Antibody Fv variants against a Bacteroidota HPt domain-containing protein

The target was an HPt domain-containing protein from Bacteroidota, possibly a single domain of it: MSLIDLTFLQGFTKGDNAKMKKYISMFLDIAPKSITDMEAMNQEKRYDELKVVAHSLKPQVSYMGIKHLETNIKEIELFAGSKTNTEQLAEKIAYFKTECTKACEELSSAASKL

The starting Fv, numbered sequentially along each chain: VH: EVQLVESGGGLVQPGKSLKLSCEASGFTFSSYNMHWVRQAPGRGLESVAYIYAMSAQTKYADAVKGRFTVSRDNAKNLLFLQMNILKSEDTAMYYCARNLYAFDYWGQGTMVTVSS VL: DIQMTQSPSSLPASLGDRVTINCQASQDVDFFLNWYQQKPGKAPKLLIYYADNLADGVPSRFSGSGSGRDSSFTISSLESEDIGSYYCQQNFGIPATFGPGTKLEIK

Co-folded model of the target and the binder:
């Protein structure tokens, strides 16, 4: 059972493994910082900034095929942007952190086999 | 403010060992890939050891593979380079650098001289 | 590994000159190419990332261009503080590798 699906990325890069490795590598580099930023922004109630980070993560999660995080990140963006249900954000960000970390381990493994 | 401070350099004899440290502050250390980049006197830049943030995977330049070990302690914001079986060609300024899109912050370096 | 070359290796120039440094990669690196300045006795400093983006706090007289295998770095009007060495670096492949450097000197 895989947490990732590289079908989109394979189509986007036309099967170019070097480019696939690079785009996976970019996500692996960005994800830890984005998670840390979302945690800090939520704790400091900087919701407009949190919305921007979540918004930028939406297509990245989709490109890596991490389907179970698509709704999660969409909700983080929505709640931050509307400033509603903000008491739920810590839990949603923690879920993103846990599941994104697992997905990144699979992405790293998949990239090493290209 | 982002700061990277290297330490542990010095004069050592060939065949001996030395451990470098880099203390990071002003940013979330655990979120960044970290590199050791060296520069021999009058020469160019060479990235010699890398440690990734997410996977903790390490990579090494061929010239140091099997002799150098990079590691990190995220709780203490420390990056390390264990250098074993030092050779005269390892003489260089050793920089600690963080990486996201590029090497956007560098320490000032610590000098390692390997001489008999 | 992806090898990087630079030309020229040494570049004497006068204040106010437009100077250009070229960089070539051994394979297509797309736009994943960066430029660094190293002043004598100092650590390197990032100037340009992703071929043509100015790093924070870098004066607008610096610019970069190119993609694929060929890129260039330009100082539109040389100032005395620009003396030092300039390095290109590819961040497409692993390991990241640097060009051999270009030493910029005032005539």
């Amino acid at each position: 059972m895989s947490l990732i699906d590289l079908t989109f990325l394979q189509g986007f890069t036309k099967g170019d493994n070097a480019k696939m490795k690079k785009y996976i590598s970019m996500f692996l580099d960005i994800a830890p910082k984005s998670i840390t930023d979302m945690e800090a922004m939520n704790q400091e109630k900087r919701y407009d900034e949190l919305k921007v980070v979540a918004h930028s993560l939406k297509p990245q999660v989709s490109y890596m095929g991490i389907k179970h995080l698509e709704t999660n990140i969409k909700e983080i963006e929505l709640f931050a942007g509307s400033k509603t249900n903000t008491e739920q954000l810590a839990e949603k960000i923690a879920y993103f952190k846990t599941e994104c970390t697992k997905a990144c381990e699979e992405l790293s493994s998949a990239a090493s086999k290209l | 403010e982002v700061q990277l401070v290297e330490s542990g350099g010095g004069l050592v004899q060939p065949g001996k060992s030395l451990k470098l440290s880099c203390e990071a502050s002003g940013f979330t250390f655990s979120s960044y890939n970290m590199h050791w980049v060296r520069q021999a006197p009058g020469r160019g830049l060479e990235s010699v050891a890398y440690i990734y943030a997410m996977s903790a995977q390490t990579k090494y330049a061929d010239a140091v593979k099997g002799r150098f070990t990079v590691s990190r302690d995220n709780a203490k914001n420390l990056l390390f380079l264990q250098m074993n079986i030092l050779k005269s060609e390892d003489t260089a300024m050793y920089y600690c650098a963080r990486n996201l899109y590029a090497f956007d912050y560098w320490g000032q370096g610590t000098m390692v001289t390997v001489s008999s | 590994d992806i090898q990087m070359t630079q030309s020229p290796s040494s570049l004497p120039a006068s204040l106010g000159d437009r100077v250009t440094i070229n960089c070539q990669a051994s394979q297509d690196v797309d736009f994943f190419l960066n430029w660094y300045q190293q002043k004598p006795g100092k650590a390197p400093k990032l100037l340009i990332y992703y071929a043509d983006n100015l790093a924070d706090g870098v004066p607008s007289r610096f610019s970069g261009s190119g993609s694929g295998r060929d890129s260039s770095f330009t100082i539109s009007s040389l100032e005395s503080e620009d003396i030092g060495s300039y390095y290109c670096q590819q961040n497409f492949g692993i390991p990241a590798t640097f060009g051999p450097g270009t030493k910029l000197e005032i005539k």

All structures and effects described here were computed, not measured.

The first variant carried heavy-chain A56S, in CDR-H2, where the alanine had no steady contact with the target. The predicted effect was positive, and the variant became the template for further swaps. The serine hydrogen-bonded to target E105 through both backbone and side chain, so a small hydroxyl probably suited that carboxylate. Nearby, heavy-chain Y52, A53 and M54 gained packing on target L28, P32 and I35, respectively, while heavy-chain S31 and L100 lost some contacts.

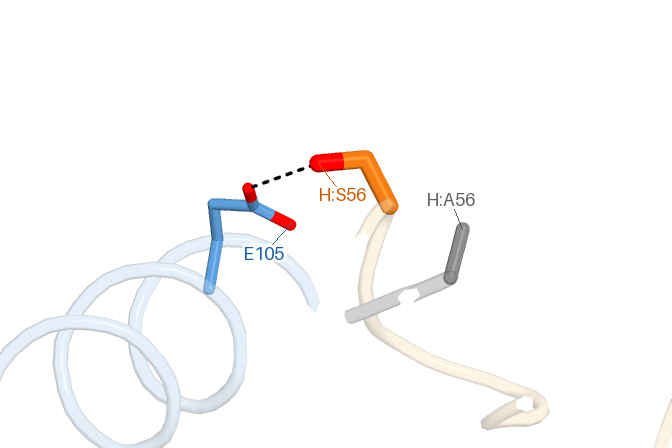
Heavy-chain A56S beside target E105, with the old binder laid onto the new pose, the old side chain gray, the new one orange and the target residue blue. Each close-up shows one of several predicted models, with close polar atoms joined by dashes; the text follows the consensus of the predictions, so the two can differ.

Heavy-chain S31G removed a CDR-H1 side chain from a residue that rested against target P32 and hydrogen-bonded to T36. Predicted binding was much stronger, and the swap was kept. The glycine formed a backbone-to-backbone hydrogen bond with target K33, suggesting that the loop could approach the helix more closely without a side chain here.

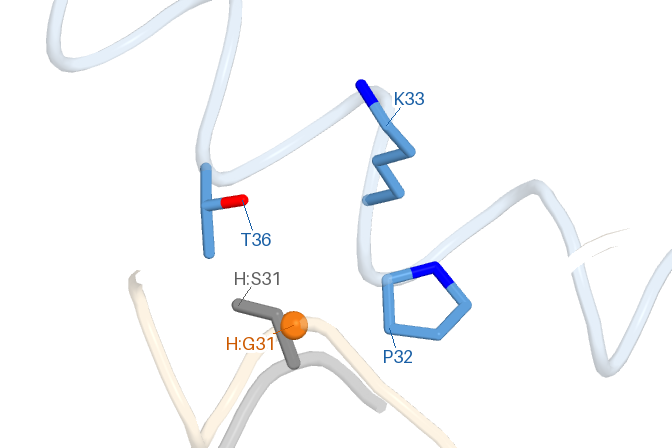
Heavy-chain S31G with target P32, K33 and T36.

Light-chain N91D changed a CDR-L3 asparagine whose backbone hydrogen-bonded to target K22. The result was a large predicted loss, so the template stayed as it was. The aspartate kept that bond and added a salt bridge to K22, but heavy-chain N33, Y52 and N99 lost contacts with target L28, S108 and D29, respectively. In this template, the new charge pair may have come at the expense of the heavy-chain fit.

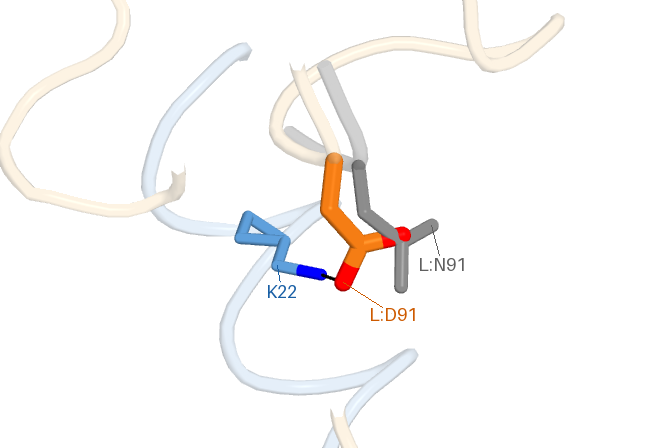
Light-chain N91D with target K22.

Heavy-chain S55G replaced a CDR-H2 serine that hydrogen-bonded to target E105 and S108. The variant was expected to be a much weaker binder and was dropped. It could not be placed reliably on the target. Losing the hydroxyl and loosening the loop were both plausible causes.

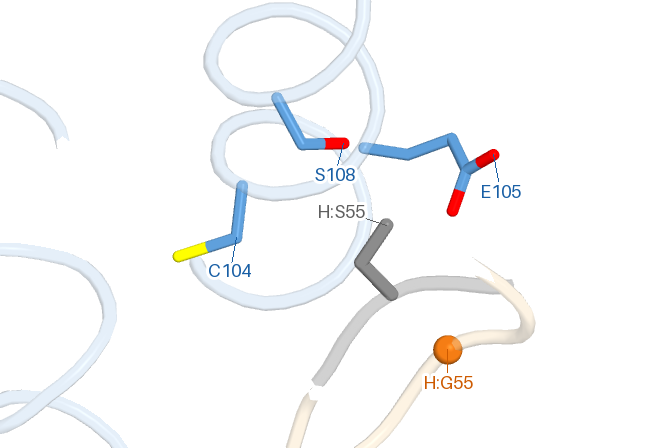
Heavy-chain S55G laid onto the template's pose, with target C104, E105 and S108.

Heavy-chain S56Q lengthened the neighboring residue, which was hydrogen-bonded to target E105. Predicted affinity was far lower, and serine stayed. No dependable binding arrangement emerged. Glutamine can also donate hydrogen bonds, but it may have been too long for a partner so close to the loop.

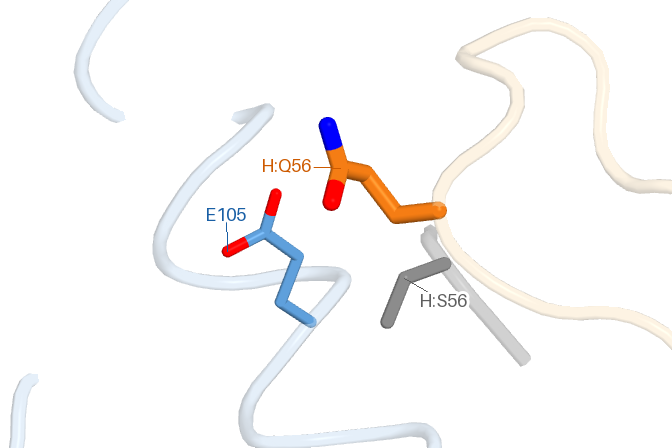
Heavy-chain S56Q with target E105.

Heavy-chain Y32L/Y52P replaced a CDR-H1 tyrosine lying against target K33 and a CDR-H2 tyrosine touching target L28 and S108. The predicted effect was strongly negative, and neither swap was kept. The complex was too uncertain to read contacts from. Both swaps removed aromatic surface, and proline may have distorted CDR-H2, but their effects could not be separated.

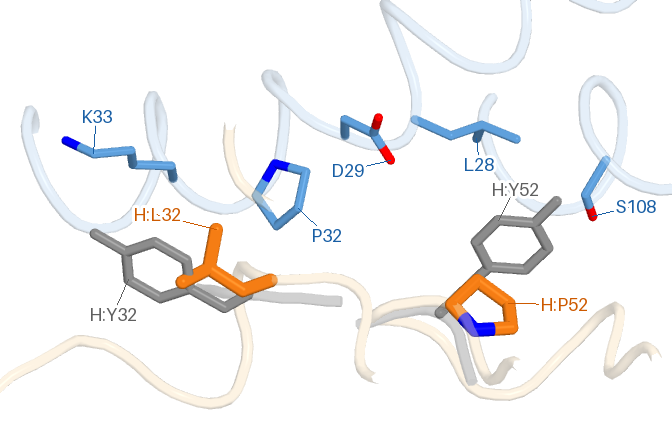
Heavy-chain Y32L/Y52P laid onto the template's pose, with target L28, D29, P32, K33 and S108.

Heavy-chain Q57L altered a CDR-H2 glutamine that sat against target S108. Predicted binding was much weaker, leaving the template unchanged. The variant had no well-defined position on the target. Possibly the nonpolar leucine was a poor match for a helix surface of serines and glutamate.

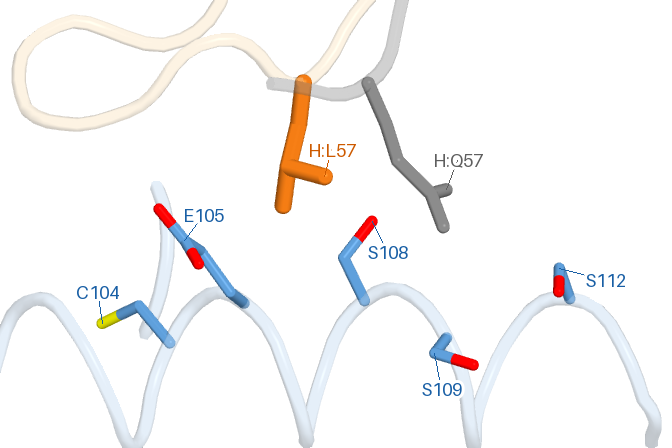
Heavy-chain Q57L with target C104, E105, S108, S109 and S112.

Heavy-chain G31S/N99R/L100F restored the CDR-H1 serine and enlarged two CDR-H3 residues. The glycine had bonded to the backbone of target K33, the asparagine had hydrogen-bonded to target D29, and the leucine had leaned on K33. A large predicted loss followed, and the set was discarded. No trustworthy pose was obtained. Undoing the favorable glycine swap probably contributed, although the part played by each change was unresolved.

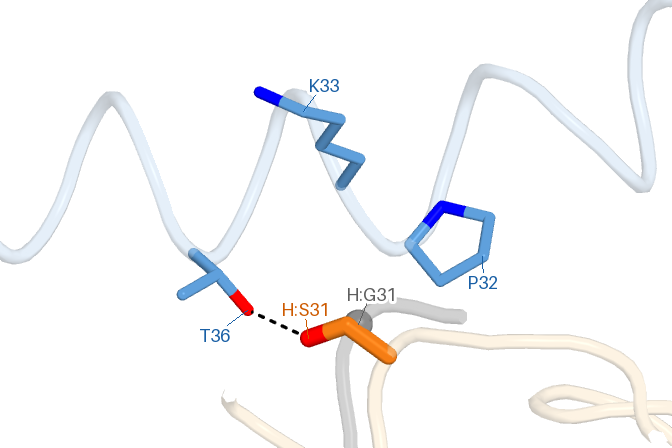
Heavy-chain G31S with target P32, K33 and T36.

Heavy-chain Y32H/Q57Y changed the residues touching target K33 and S108, respectively. Predicted affinity was much lower, and the template was retained. Its placement was too doubtful to explain the loss through contacts. Both positions had also been changed in earlier unfavorable variants, which hinted at a preference for the original residues, though heavy-chain Y32 had not been swapped alone.

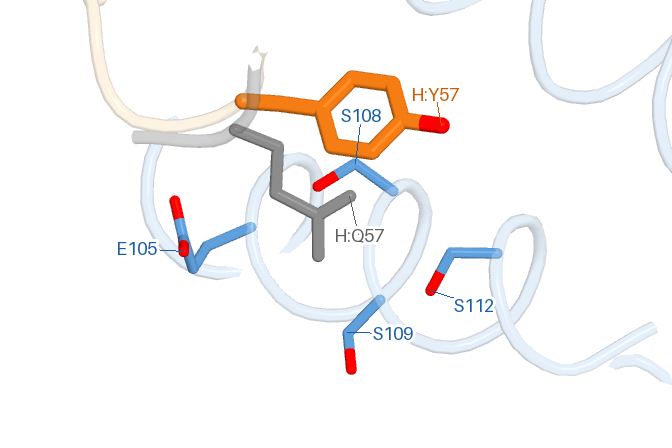
Heavy-chain Q57Y laid onto the template's pose, with target E105, S108, S109 and S112.

Heavy-chain M54L/N99R replaced the CDR-H2 methionine nestled among target A31, P32, I35, C100, T101 and C104, along with the asparagine bonded to target D29. The pair gave a predicted gain and entered the template. The leucine retained contact with A31, P32, T101 and C104. The arginine lay against D29 and formed a salt bridge with it, although it also approached the like charge of target K22. The salt bridge, the more compact hydrophobic side chain or both could have been responsible.

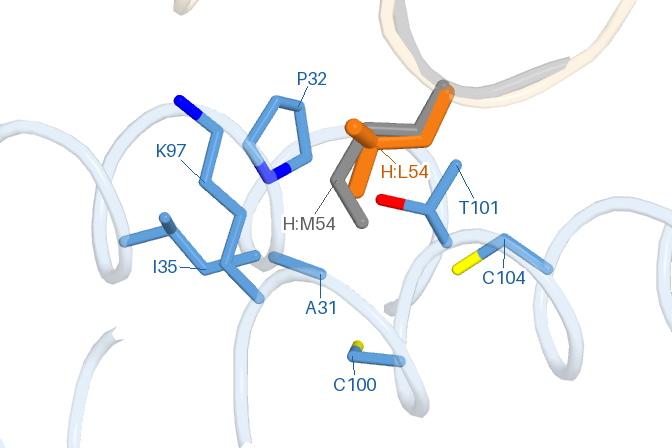
Heavy-chain M54L with target A31, P32, I35, C100, T101 and C104.

Heavy-chain L100D put an acid in place of the CDR-H3 leucine that contacted target I30 and K33. The predicted effect was strongly negative, so leucine remained. The aspartate still touched K33 but formed no salt bridge and no longer reached I30. The site probably favored nonpolar contact with the lysine's carbon chain, and nearby target D29 may have repelled the new charge.

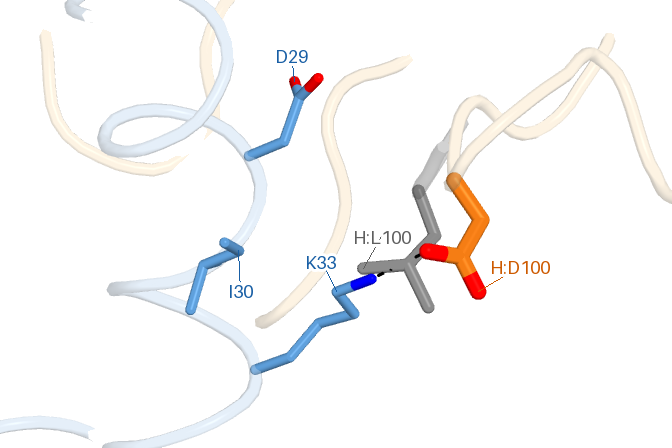
Heavy-chain L100D with target D29, I30 and K33.

Heavy-chain F103L was combined with light-chain Y50S/N91D. The CDR-H3 phenylalanine had no lasting target contact, the CDR-L2 tyrosine only grazed target M26, and the asparagine's backbone bonded to target K22. This variant was expected to be a stronger binder and became the template. Neither the leucine nor the serine engaged the target steadily, while the aspartate kept the backbone bond and again formed a salt bridge with K22. The same bridge had accompanied a large predicted loss earlier, so it could not explain the gain by itself. Heavy-chain R99, now near K22, may have made an acid more welcome, or the two smaller side chains may have let the loops settle differently.

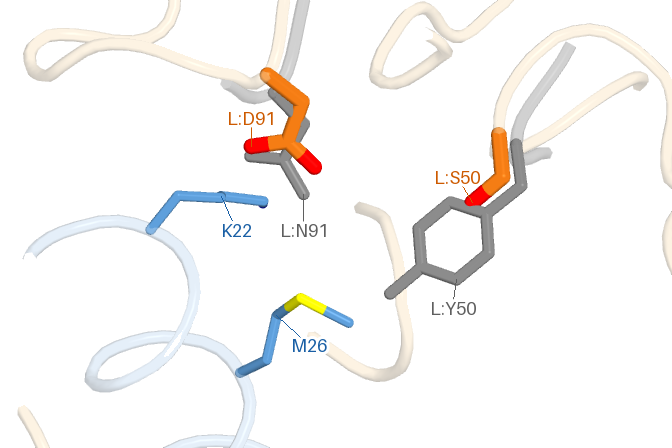
Light-chain Y50S/N91D with target K22 and M26.

Heavy-chain L54Y enlarged the residue seated among target A31, P32, T101 and C104. Predicted binding was weaker, and the swap was not kept. The tyrosine reached I35 but gave up A31, while heavy-chain Y101 gained contact with target I30. A rigid ring with a polar tip probably fitted this largely nonpolar patch less well than leucine.

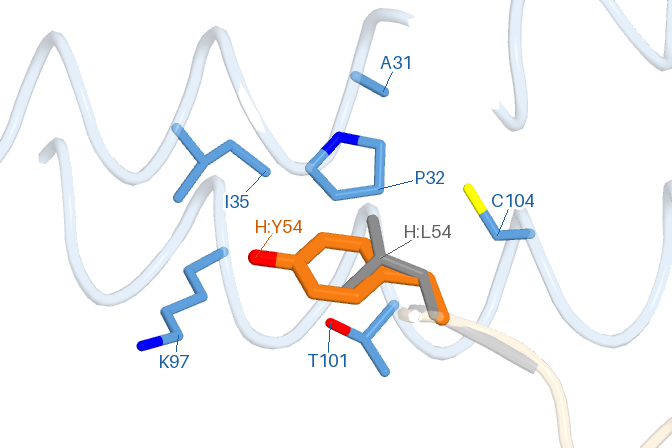
Heavy-chain L54Y with target A31, P32, I35, T101 and C104.

Heavy-chain S30N/S55G changed a CDR-H1 serine that brushed target P32 and T36, and the serine bonded to target E105 and S108. Predicted affinity was far lower, and both swaps were dropped. The asparagine made the same marginal contacts, whereas the glycine had no steady partner. Heavy-chain L54 also lost target C104, and heavy-chain S56 lost its backbone bond to E105. Given its earlier effect alone, S55G was the likelier cause, apparently unsettling its neighbors too.

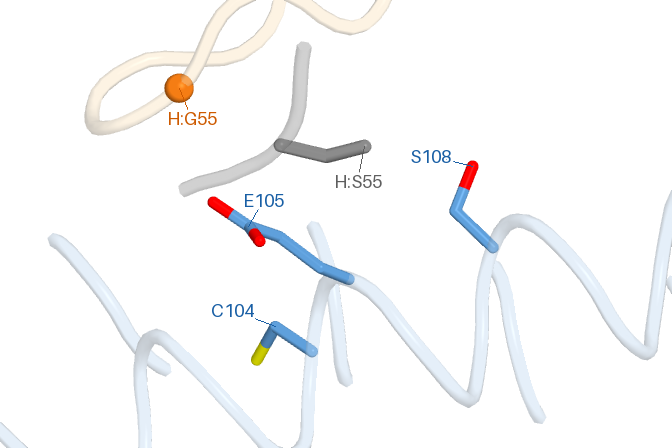
Heavy-chain S55G with target C104, E105 and S108.

Heavy-chain N33R/S56I replaced a CDR-H1 asparagine that hydrogen-bonded to target D29 and the L28 backbone, and a serine bonded to target E105. With a large predicted loss, the variant was set aside. The arginine formed a salt bridge with D29, and both it and heavy-chain Y52 hydrogen-bonded to target S25. However, the isoleucine held no steady contact, heavy-chain S55 lost its bonds to target E105 and S108, and heavy-chain L54 lost target A31. The new bonds probably could not offset the disruption of CDR-H2, to which either swap may have contributed.

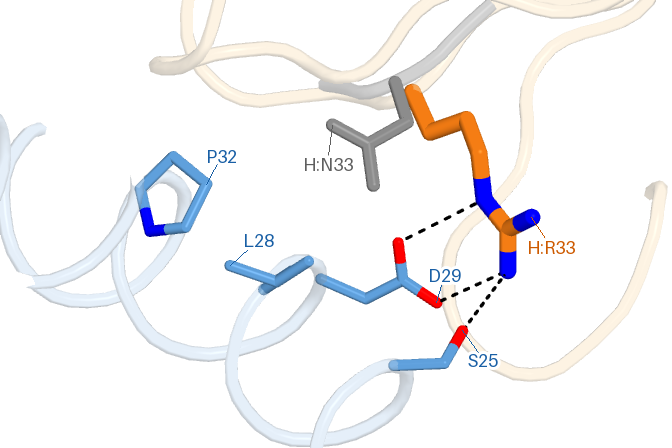
Heavy-chain N33R with target S25, L28, D29 and P32.

The best design overall carried heavy-chain S31G/M54L/A56S/N99R/F103L and light-chain Y50S/N91D, and its predicted binding was much stronger than that of the starting Fv, with a confidently modelled interface.

Its sequence: VH: EVQLVESGGGLVQPGKSLKLSCEASGFTFSGYNMHWVRQAPGRGLESVAYIYALSSQTKYADAVKGRFTVSRDNAKNLLFLQMNILKSEDTAMYYCARRLYALDYWGQGTMVTVSS VL: DIQMTQSPSSLPASLGDRVTINCQASQDVDFFLNWYQQKPGKAPKLLIYSADNLADGVPSRFSGSGSGRDSSFTISSLESEDIGSYYCQQDFGIPATFGPGTKLEIK

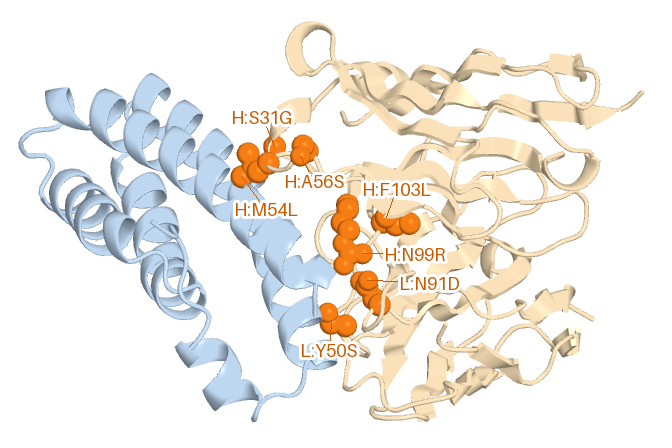
The whole final complex, with the target pale blue, the binder pale orange and the side chains that differ from the start as orange spheres.

Against this target, the predictions favored an interface carried mainly by the heavy-chain loops. The clearest preferences were glycine at heavy-chain 31, against the backbone of target K33, and serines at heavy-chain 55 and 56, bonding to the target's E105 and S108 patch. They also favored aliphatic side chains at heavy-chain 54, between target P32 and C104, and at heavy-chain 100, against K33, with glutamine retained at heavy-chain 57. Heavy-chain R99 and light-chain D91 complemented the charges of target D29 and K22, but were favored only in particular combinations. Heavy-chain Y32, N33 and Y52 covered the target's L28 to K33 stretch, and light-chain F32 and F92 supplied aromatic packing around K22, though none was tested alone. The changes to avoid, by these predictions, were glycine at heavy-chain 55, larger residues at 56, tyrosine at 54, leucine at 57, an acid at 100, and any new salt bridge gained at the cost of the existing hydrogen bonds.